An arginine on a loop of the target, a PsbP C-terminal domain-containing protein from Chlamydomonadales, stood between the two halves of the binding site: an exposed strand edge and a largely hydrophobic face.

Target sequence: MLLAGQPAFADPATEAAPAPVPITRPAPAPAPAFSSTPGMASQLYLDVDFQLLPPSGFNFIDTQPPYDPNRRGPAPEPSPVRVRYDSPDGNTVLSVLVRNAQNLKQSILQTTDISGLGSLEEAAKLLLPRGSRVIAGSVLQVPLPPRQTALGPVELPPKNYYRYELATPNGLHVIMSVAAQKGRIYVCGGSTLEGEVWERDAPVLRAATQSFRLRADGVTFG

Starting 66-residue minibinder: NNKVIRTFLGETEINGEIETKYKFEYEIPDEEDEELEEYQEDFEAAFNLEFGITYADYYERRRARR

A model of the two together, with the target as the first chain:
Amino acid sequence: MLLAGQPAFADPATEAAPAPVPITRPAPAPAPAFSSTPGMASQLYLDVDFQLLPPSGFNFIDTQPPYDPNRRGPAPEPSPVRVRYDSPDGNTVLSVLVRNAQNLKQSILQTTDISGLGSLEEAAKLLLPRGSRVIAGSVLQVPLPPRQTALGPVELPPKNYYRYELATPNGLHVIMSVAAQKGRIYVCGGSTLEGEVWERDAPVLRAATQSFRLRADGVTFG
Amino acid sequence: NNKVIRTFLGETEINGEIETKYKFEYEIPDEEDEELEEYQEDFEAAFNLEFGITYADYYERRRARR
Repeated sequence: MLLAGQPAFADPATEAAPAPVPITRPAPAPAPAFSSTPGMASQLYLDVDFQLLPPSGFNFIDTQPPYDPNRRGPAPEPSPVRVRYDSPDGNTVLSVLVRNAQNLKQSILQTTDISGLGSLEEAAKLLLPRGSRVIAGSVLQVPLPPRQTALGPVELPPKNYYRYELATPNGLHVIMSVAAQKGRIYVCGGSTLEGEVWERDAPVLRAATQSFRLRADGVTFG
Repeated sequence: NNKVIRTFLGETEINGEIETKYKFEYEIPDEEDEELEEYQEDFEAAFNLEFGITYADYYERRRARR
């Protein structure tokens, strides 16, 4: 339904309670070639805006509204949870969240790089849940190819990714990689309960979040 | 703003990508800040949509085993 590209309209069921998408199951994966390998956790997940290595051993959860080729009217609004993977026991989740800053109209919401939110500490106040204890953080700088102009190539500043490890007030242990592009904030994060579950799943969450990269025009930044 | 204790852990460079790492002792303020509140509430809502479900399921399972 090419003519109905209105993501703002949603069936009442999808808007009612920003709840997890309970009935959507088709995967709107941008890659048409499905791997013949079961589990597919070892292959790169590609979206038009980002990529990541899926967490090994986790199950992909379709978060988008079901496709209905007979639907009249506007297409359902896409979930802000663009990607979700659950551990087999359901105690650990790896997701990519996408937030459009259009709703807030503050100067920080129009940034094209996460460093526009300030230092690692300044951005944490904006991005992380209140009352969270930040355990560790890092800044990853990924070189960008020079922009070609009529006067030759122009060097660009590197693309920044802010990474955090934290404990939330409601008992979750979280690790994430955060980046910004074209007025959107992308959060690739994994969460689980403290203790044994964290010890079990931390390596898989680190590998997935560390692999997270934004893409532009089908080209990976770094 | 809370006192921030930040310890530099190191810097690595792999394939031109540079990562600068820190250990933190930092707690996000729990106080309301009108200038930041709306943006932070949007992020918390999206964050809890996916991660909070996992926490709730786990908590109920543990409680049921008592």

All structures and binding outcomes described here were computed, not measured. The binder's second strand paired with the target's strand edge, while its first helix covered the hydrophobic face and met that arginine, Arg130. The starting design served as the first lead.

## Candidate 1: position 19

With isoleucine in place of the binder's Glu19, predicted affinity fell. The glutamate had formed a salt bridge with target Arg163, hydrogen-bonded to Ser138 and rested against Leu140. Isoleucine can make neither polar interaction, a likely cause, although the mutant could not be placed reliably on the target.

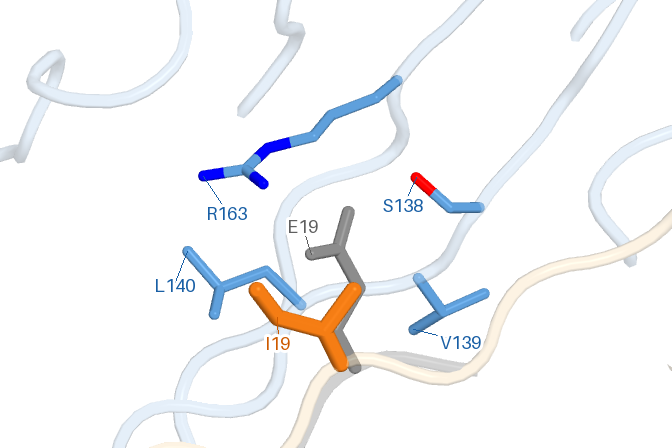
Isoleucine (orange) in place of Glu19 (gray), with target Ser138, Leu140 and Arg163 in blue. Here and below, any dashes link polar atoms that lie close in one sampled model; the text follows the consensus of the predictions, so the two can differ.

## Candidate 2: position 55

Phenylalanine in place of Tyr55 left computed binding about the same and was not kept. In the binder's second helix, the tyrosine had hydrogen-bonded to the backbone of target Asn170 and touched Leu172 and Leu193. Phenylalanine held no lasting contact, suggesting that these interactions added little.

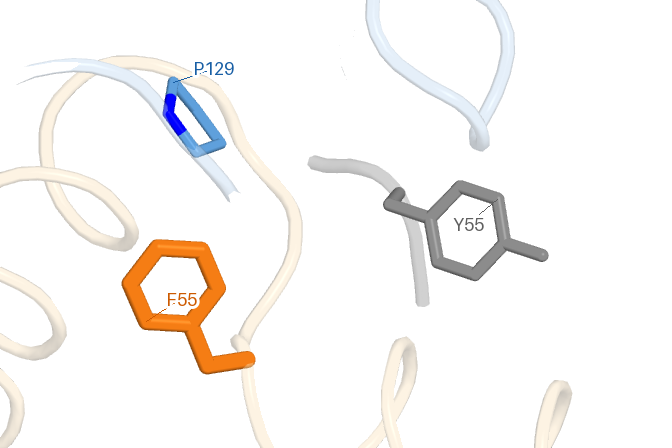
Phenylalanine in place of Tyr55, with target Pro129 and the old binder overlaid on the new pose.

## Candidate 3: positions 19 and 51

Isoleucine in place of Glu19, together with tyrosine in place of Phe51, was disfavored by the calculation. Ile19 still touched target Leu140 but lacked the links to Ser138 and Arg163. The binder's loop residue Phe51 had lain across target Gly189, Gly190 and Ser191, whereas tyrosine only grazed Arg84, Val93 and Ser191. Given candidate 1, the mutation at position 19 could have been enough to explain the decline.

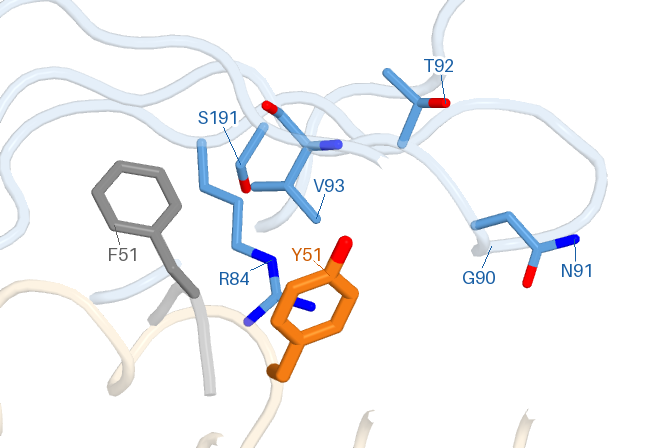
Tyrosine in place of Phe51 near target Arg84, Val93 and Ser191, with the old binder overlaid on the new pose.

## Candidate 4: positions 17 and 58

Predicted affinity held steady with glutamine in place of Glu17 and histidine in place of Tyr58, and the current lead stayed. Gln17 replaced a salt bridge to target Arg213 with a hydrogen bond and also bonded to the backbone of Gly222, perhaps compensating for the missing charge. His58 leaned on target Leu193 as tyrosine had.

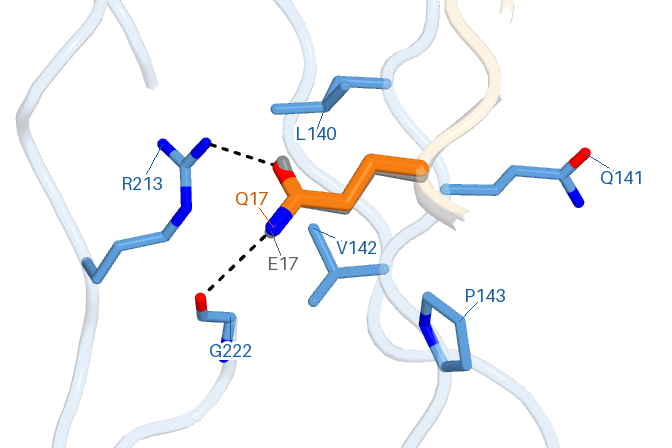
Glutamine in place of Glu17, with target Val142, Arg213 and Gly222.

## Candidate 5: positions 18 and 19

A binder with phenylalanine in place of Ile18 and arginine in place of Glu19 was predicted to bind far worse. Ile18 had paired through its backbone with target Gln141, and no trustworthy pose emerged to show the new contacts. A positive side chain facing target Arg163 plausibly turned attraction into repulsion, though the phenylalanine may have contributed.

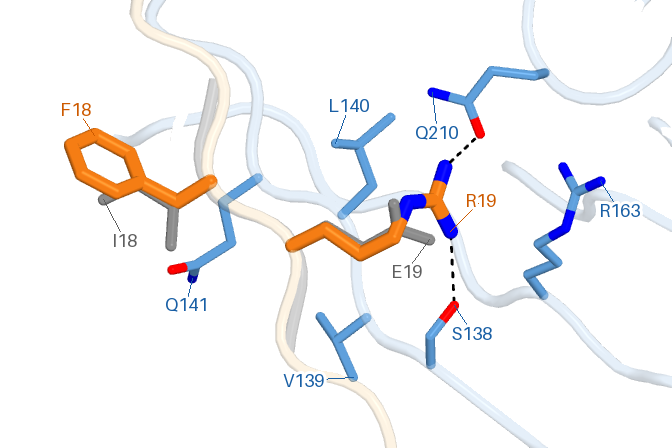
Phenylalanine in place of Ile18 and arginine in place of Glu19, with target Ser138, Gln141 and Arg163.

## Candidate 6: positions 24 and 43

With leucine in place of both Phe24 and Phe43, computed binding went up, and this candidate became the current lead. On the pairing strand, Leu24 kept the backbone hydrogen bond to target Ile135 and the packing against Val134 and Ala136, but left Leu120 and Glu121. In the first helix, Leu43 stayed on target Leu127 and exchanged Arg99 and Val187 for Leu128.

The pose shifted, and binder Tyr39 gained a hydrogen bond to the backbone of target Leu126. Smaller hydrophobic side chains may have let strand and helix settle more comfortably, but neither mutation was tried alone.

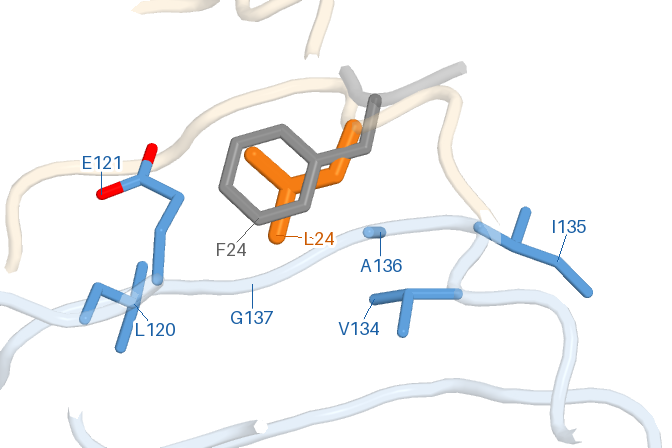
Leucine in place of Phe24, with target Leu120, Val134, Ile135 and Ala136.

## Candidate 7: positions 17 and 24

Serine in place of Glu17, combined with valine in place of Leu24, was expected to hurt badly. Ser17 lost the salt bridge to target Arg213. Val24 still touched target Val134 and Ala136, but its backbone bond to Ile135 disappeared. Because the charge at position 17 had been dispensable in candidate 4, disturbed strand pairing around the shorter valine seemed the likelier cause.

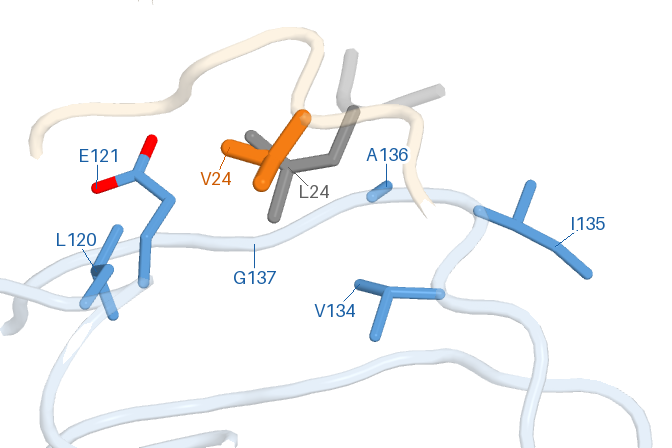
Valine in place of Leu24, with target Val134, Ile135 and Ala136.

## Candidate 8: position 51

The calculation favored asparagine in place of Phe51, and the mutation joined the current lead. The ring had covered target Val174, Gly189, Gly190 and Ser191, while asparagine made no persistent contact. The binder shifted, bringing its Val4 against target Glu121 and its Glu27 against Arg133. Local contacts did not explain the gain, but removing the ring may have allowed a better overall fit.

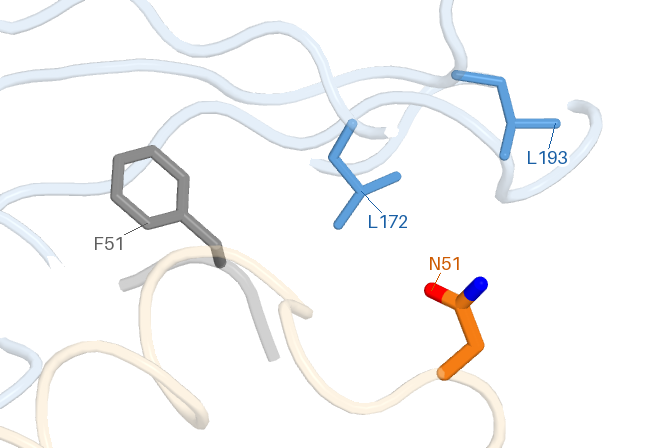
Asparagine in place of Phe51, with target Leu172 and Leu193 and the old binder overlaid on the new pose.

## Candidate 9: positions 42 and 47

Methionine in place of Asp42 and threonine in place of Phe47 made no appreciable difference to predicted binding, and neither was retained. Met42 stayed against target Pro80 and Leu97 without the salt bridge to Arg99. Thr47 gave up the ring's packing but preserved its backbone hydrogen bond to target Ser191. New contacts from binder Asn48 and Leu49 may have offset the losses.

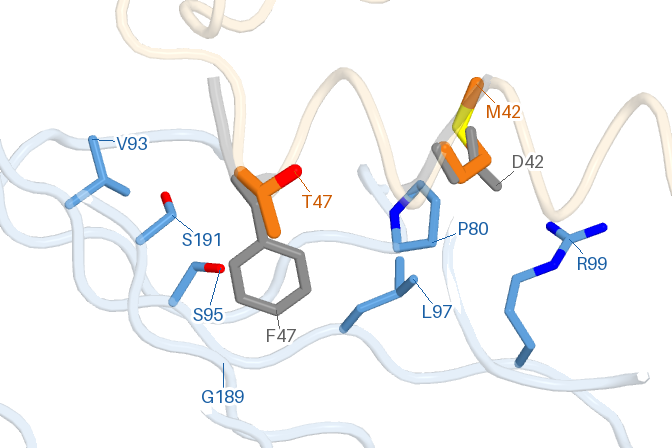
Methionine in place of Asp42 and threonine in place of Phe47, with target Pro80, Leu97, Arg99 and Ser191.

## Candidate 10: positions 17 and 27

With valine in place of Glu17 and arginine in place of Glu27, computed binding was essentially unchanged, so the current lead stood. Val17 traded the salt bridge with target Arg213 for contact with Leu140. Arg27 put a like charge near target Arg133, which the glutamate had touched. Neither position appeared to require an acid.

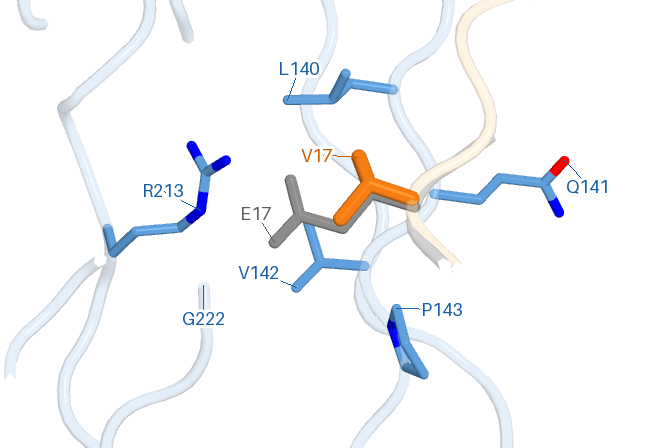
Valine in place of Glu17, with target Leu140, Val142 and Arg213.

## Candidate 11: positions 13 and 49

The calculation was indifferent to glycine in place of Glu13 plus lysine in place of Leu49, and both were set aside. Position 13 had no stable target contact in either form. Leu49 had touched target Pro129 and bonded through its backbone to Asn170, whereas lysine lay against Gly90, suggesting an adaptable binder loop.

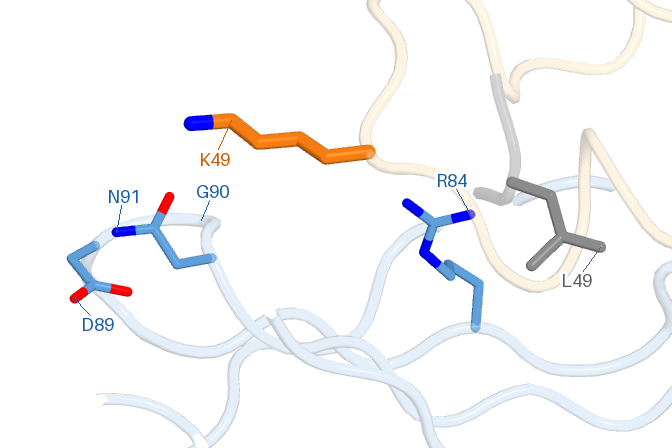
Lysine in place of Leu49 near target Gly90 and Asn91, with the old binder overlaid on the new pose.

## Candidate 12: positions 18 and 47

Lysine in place of Ile18 and asparagine in place of Phe47 gave about the same predicted affinity as the current lead, which remained. Lys18 kept the backbone pairing with target Gln141, and Asn47 kept its backbone bond to target Ser191. Main-chain bonds can survive a change of side chain, which probably explained the tolerance.

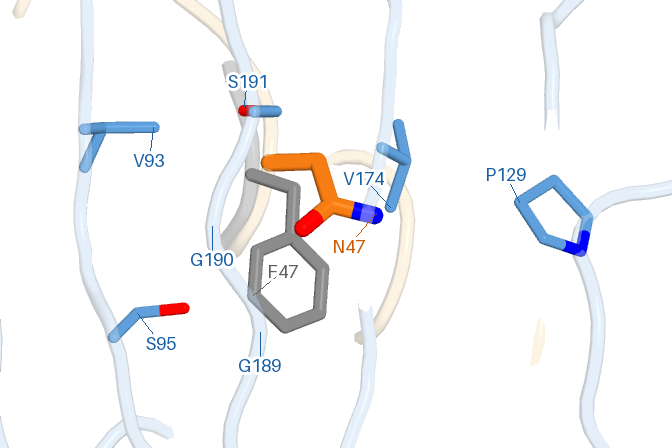
Asparagine in place of Phe47, with target Ser95, Gly189 and Ser191.

## Candidate 13: positions 22 and 27

Computed binding went down with glutamine in place of Tyr22 and histidine in place of Glu27. Both kept their target partners: Leu120 and Gly137 for Gln22, and Arg133 for His27. Nearby, however, binder Leu24 lost its backbone bond to target Ile135 and its contact with Ala136. Since position 27 had tolerated arginine, the tyrosine may have been supporting the strand pairing, though this was not isolated.

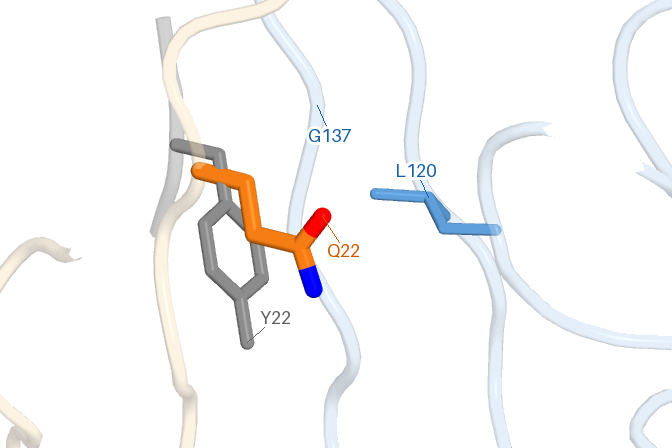
Glutamine in place of Tyr22, with target Leu120 and Gly137.

## Candidate 14: positions 45 and 47

Glutamine in place of Ala45, alongside asparagine in place of Phe47, was expected neither to help nor to hurt, and was not carried forward. The backbone bonds from these positions to target Arg84 and Ser191 survived. As in the earlier replacements of Phe47, binder Asn48 bonded to target Arg84 and binder Leu49 moved onto target Asn91, possibly making up for the ring.

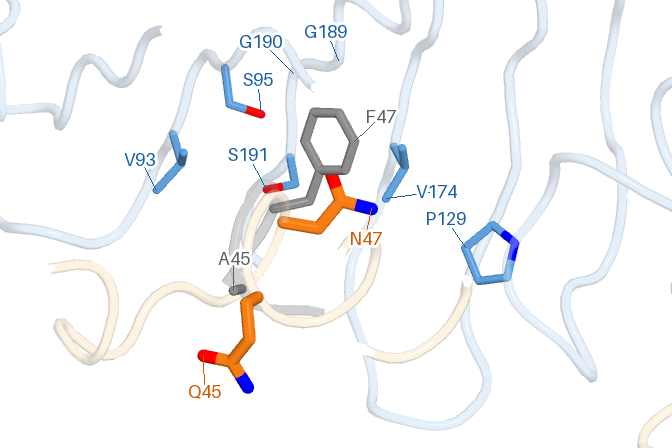
Glutamine in place of Ala45 and asparagine in place of Phe47, with target Val93, Ser95 and Ser191.

## Candidate 15: positions 6 and 26

Predicted affinity rose with lysine in place of Arg6 and glutamine in place of Tyr26, and both entered the current lead. In the preceding lead Arg6 had only brushed target Glu121, whereas lysine formed a salt bridge with it. Gln26 gave up contact with target Ala124, kept its backbone pairing with Val134 and added a hydrogen bond to the backbone of Glu121. A better polar match around that glutamate was a plausible reason, though the two contributions could not be separated.

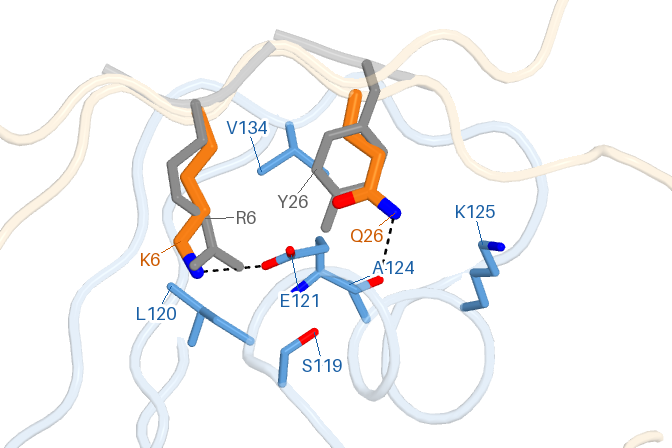
Lysine in place of Arg6 and glutamine in place of Tyr26, with target Glu121, Ala124 and Val134.

## The resulting design and the target's preferences

Candidate 15 was the best overall, with a confidently modelled interface, and was predicted to bind far better than the start. It carried Lys6, Leu24, Gln26, Leu43 and Asn51.

Final sequence: NNKVIKTFLGETEINGEIETKYKLEQEIPDEEDEELEEYQEDLEAAFNLENGITYADYYERRRARR

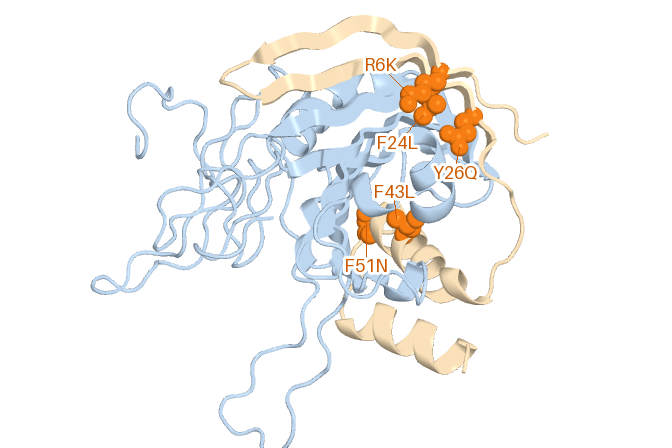
The whole final complex, with the target pale blue, the binder pale orange and side chains that differ from the start as orange spheres.

The predictions favored a binder strand paired along the target from Gly131 to Gln141, with glutamate at position 19 facing target Arg163 and Ser138, tyrosine at 22 against Leu120, and leucine at 24 over Val134 and Ala136. They also favored lysine at 6 together with glutamine at 26 beside target Glu121. Toward the hydrophobic face, they preferred leucine at binder position 43, tested only with Leu24, and asparagine over phenylalanine at 51. Binder positions 17, 18, 27, 42, 45, 47, 49, 55 and 58 each accepted a substitution with little computed effect, mostly in paired mutations.

The calculations argued against a hydrophobic or positive side chain at binder position 19. They also disfavored the combinations containing valine at 24 or glutamine at 22, both of which lost the backbone hydrogen bond to target Ile135.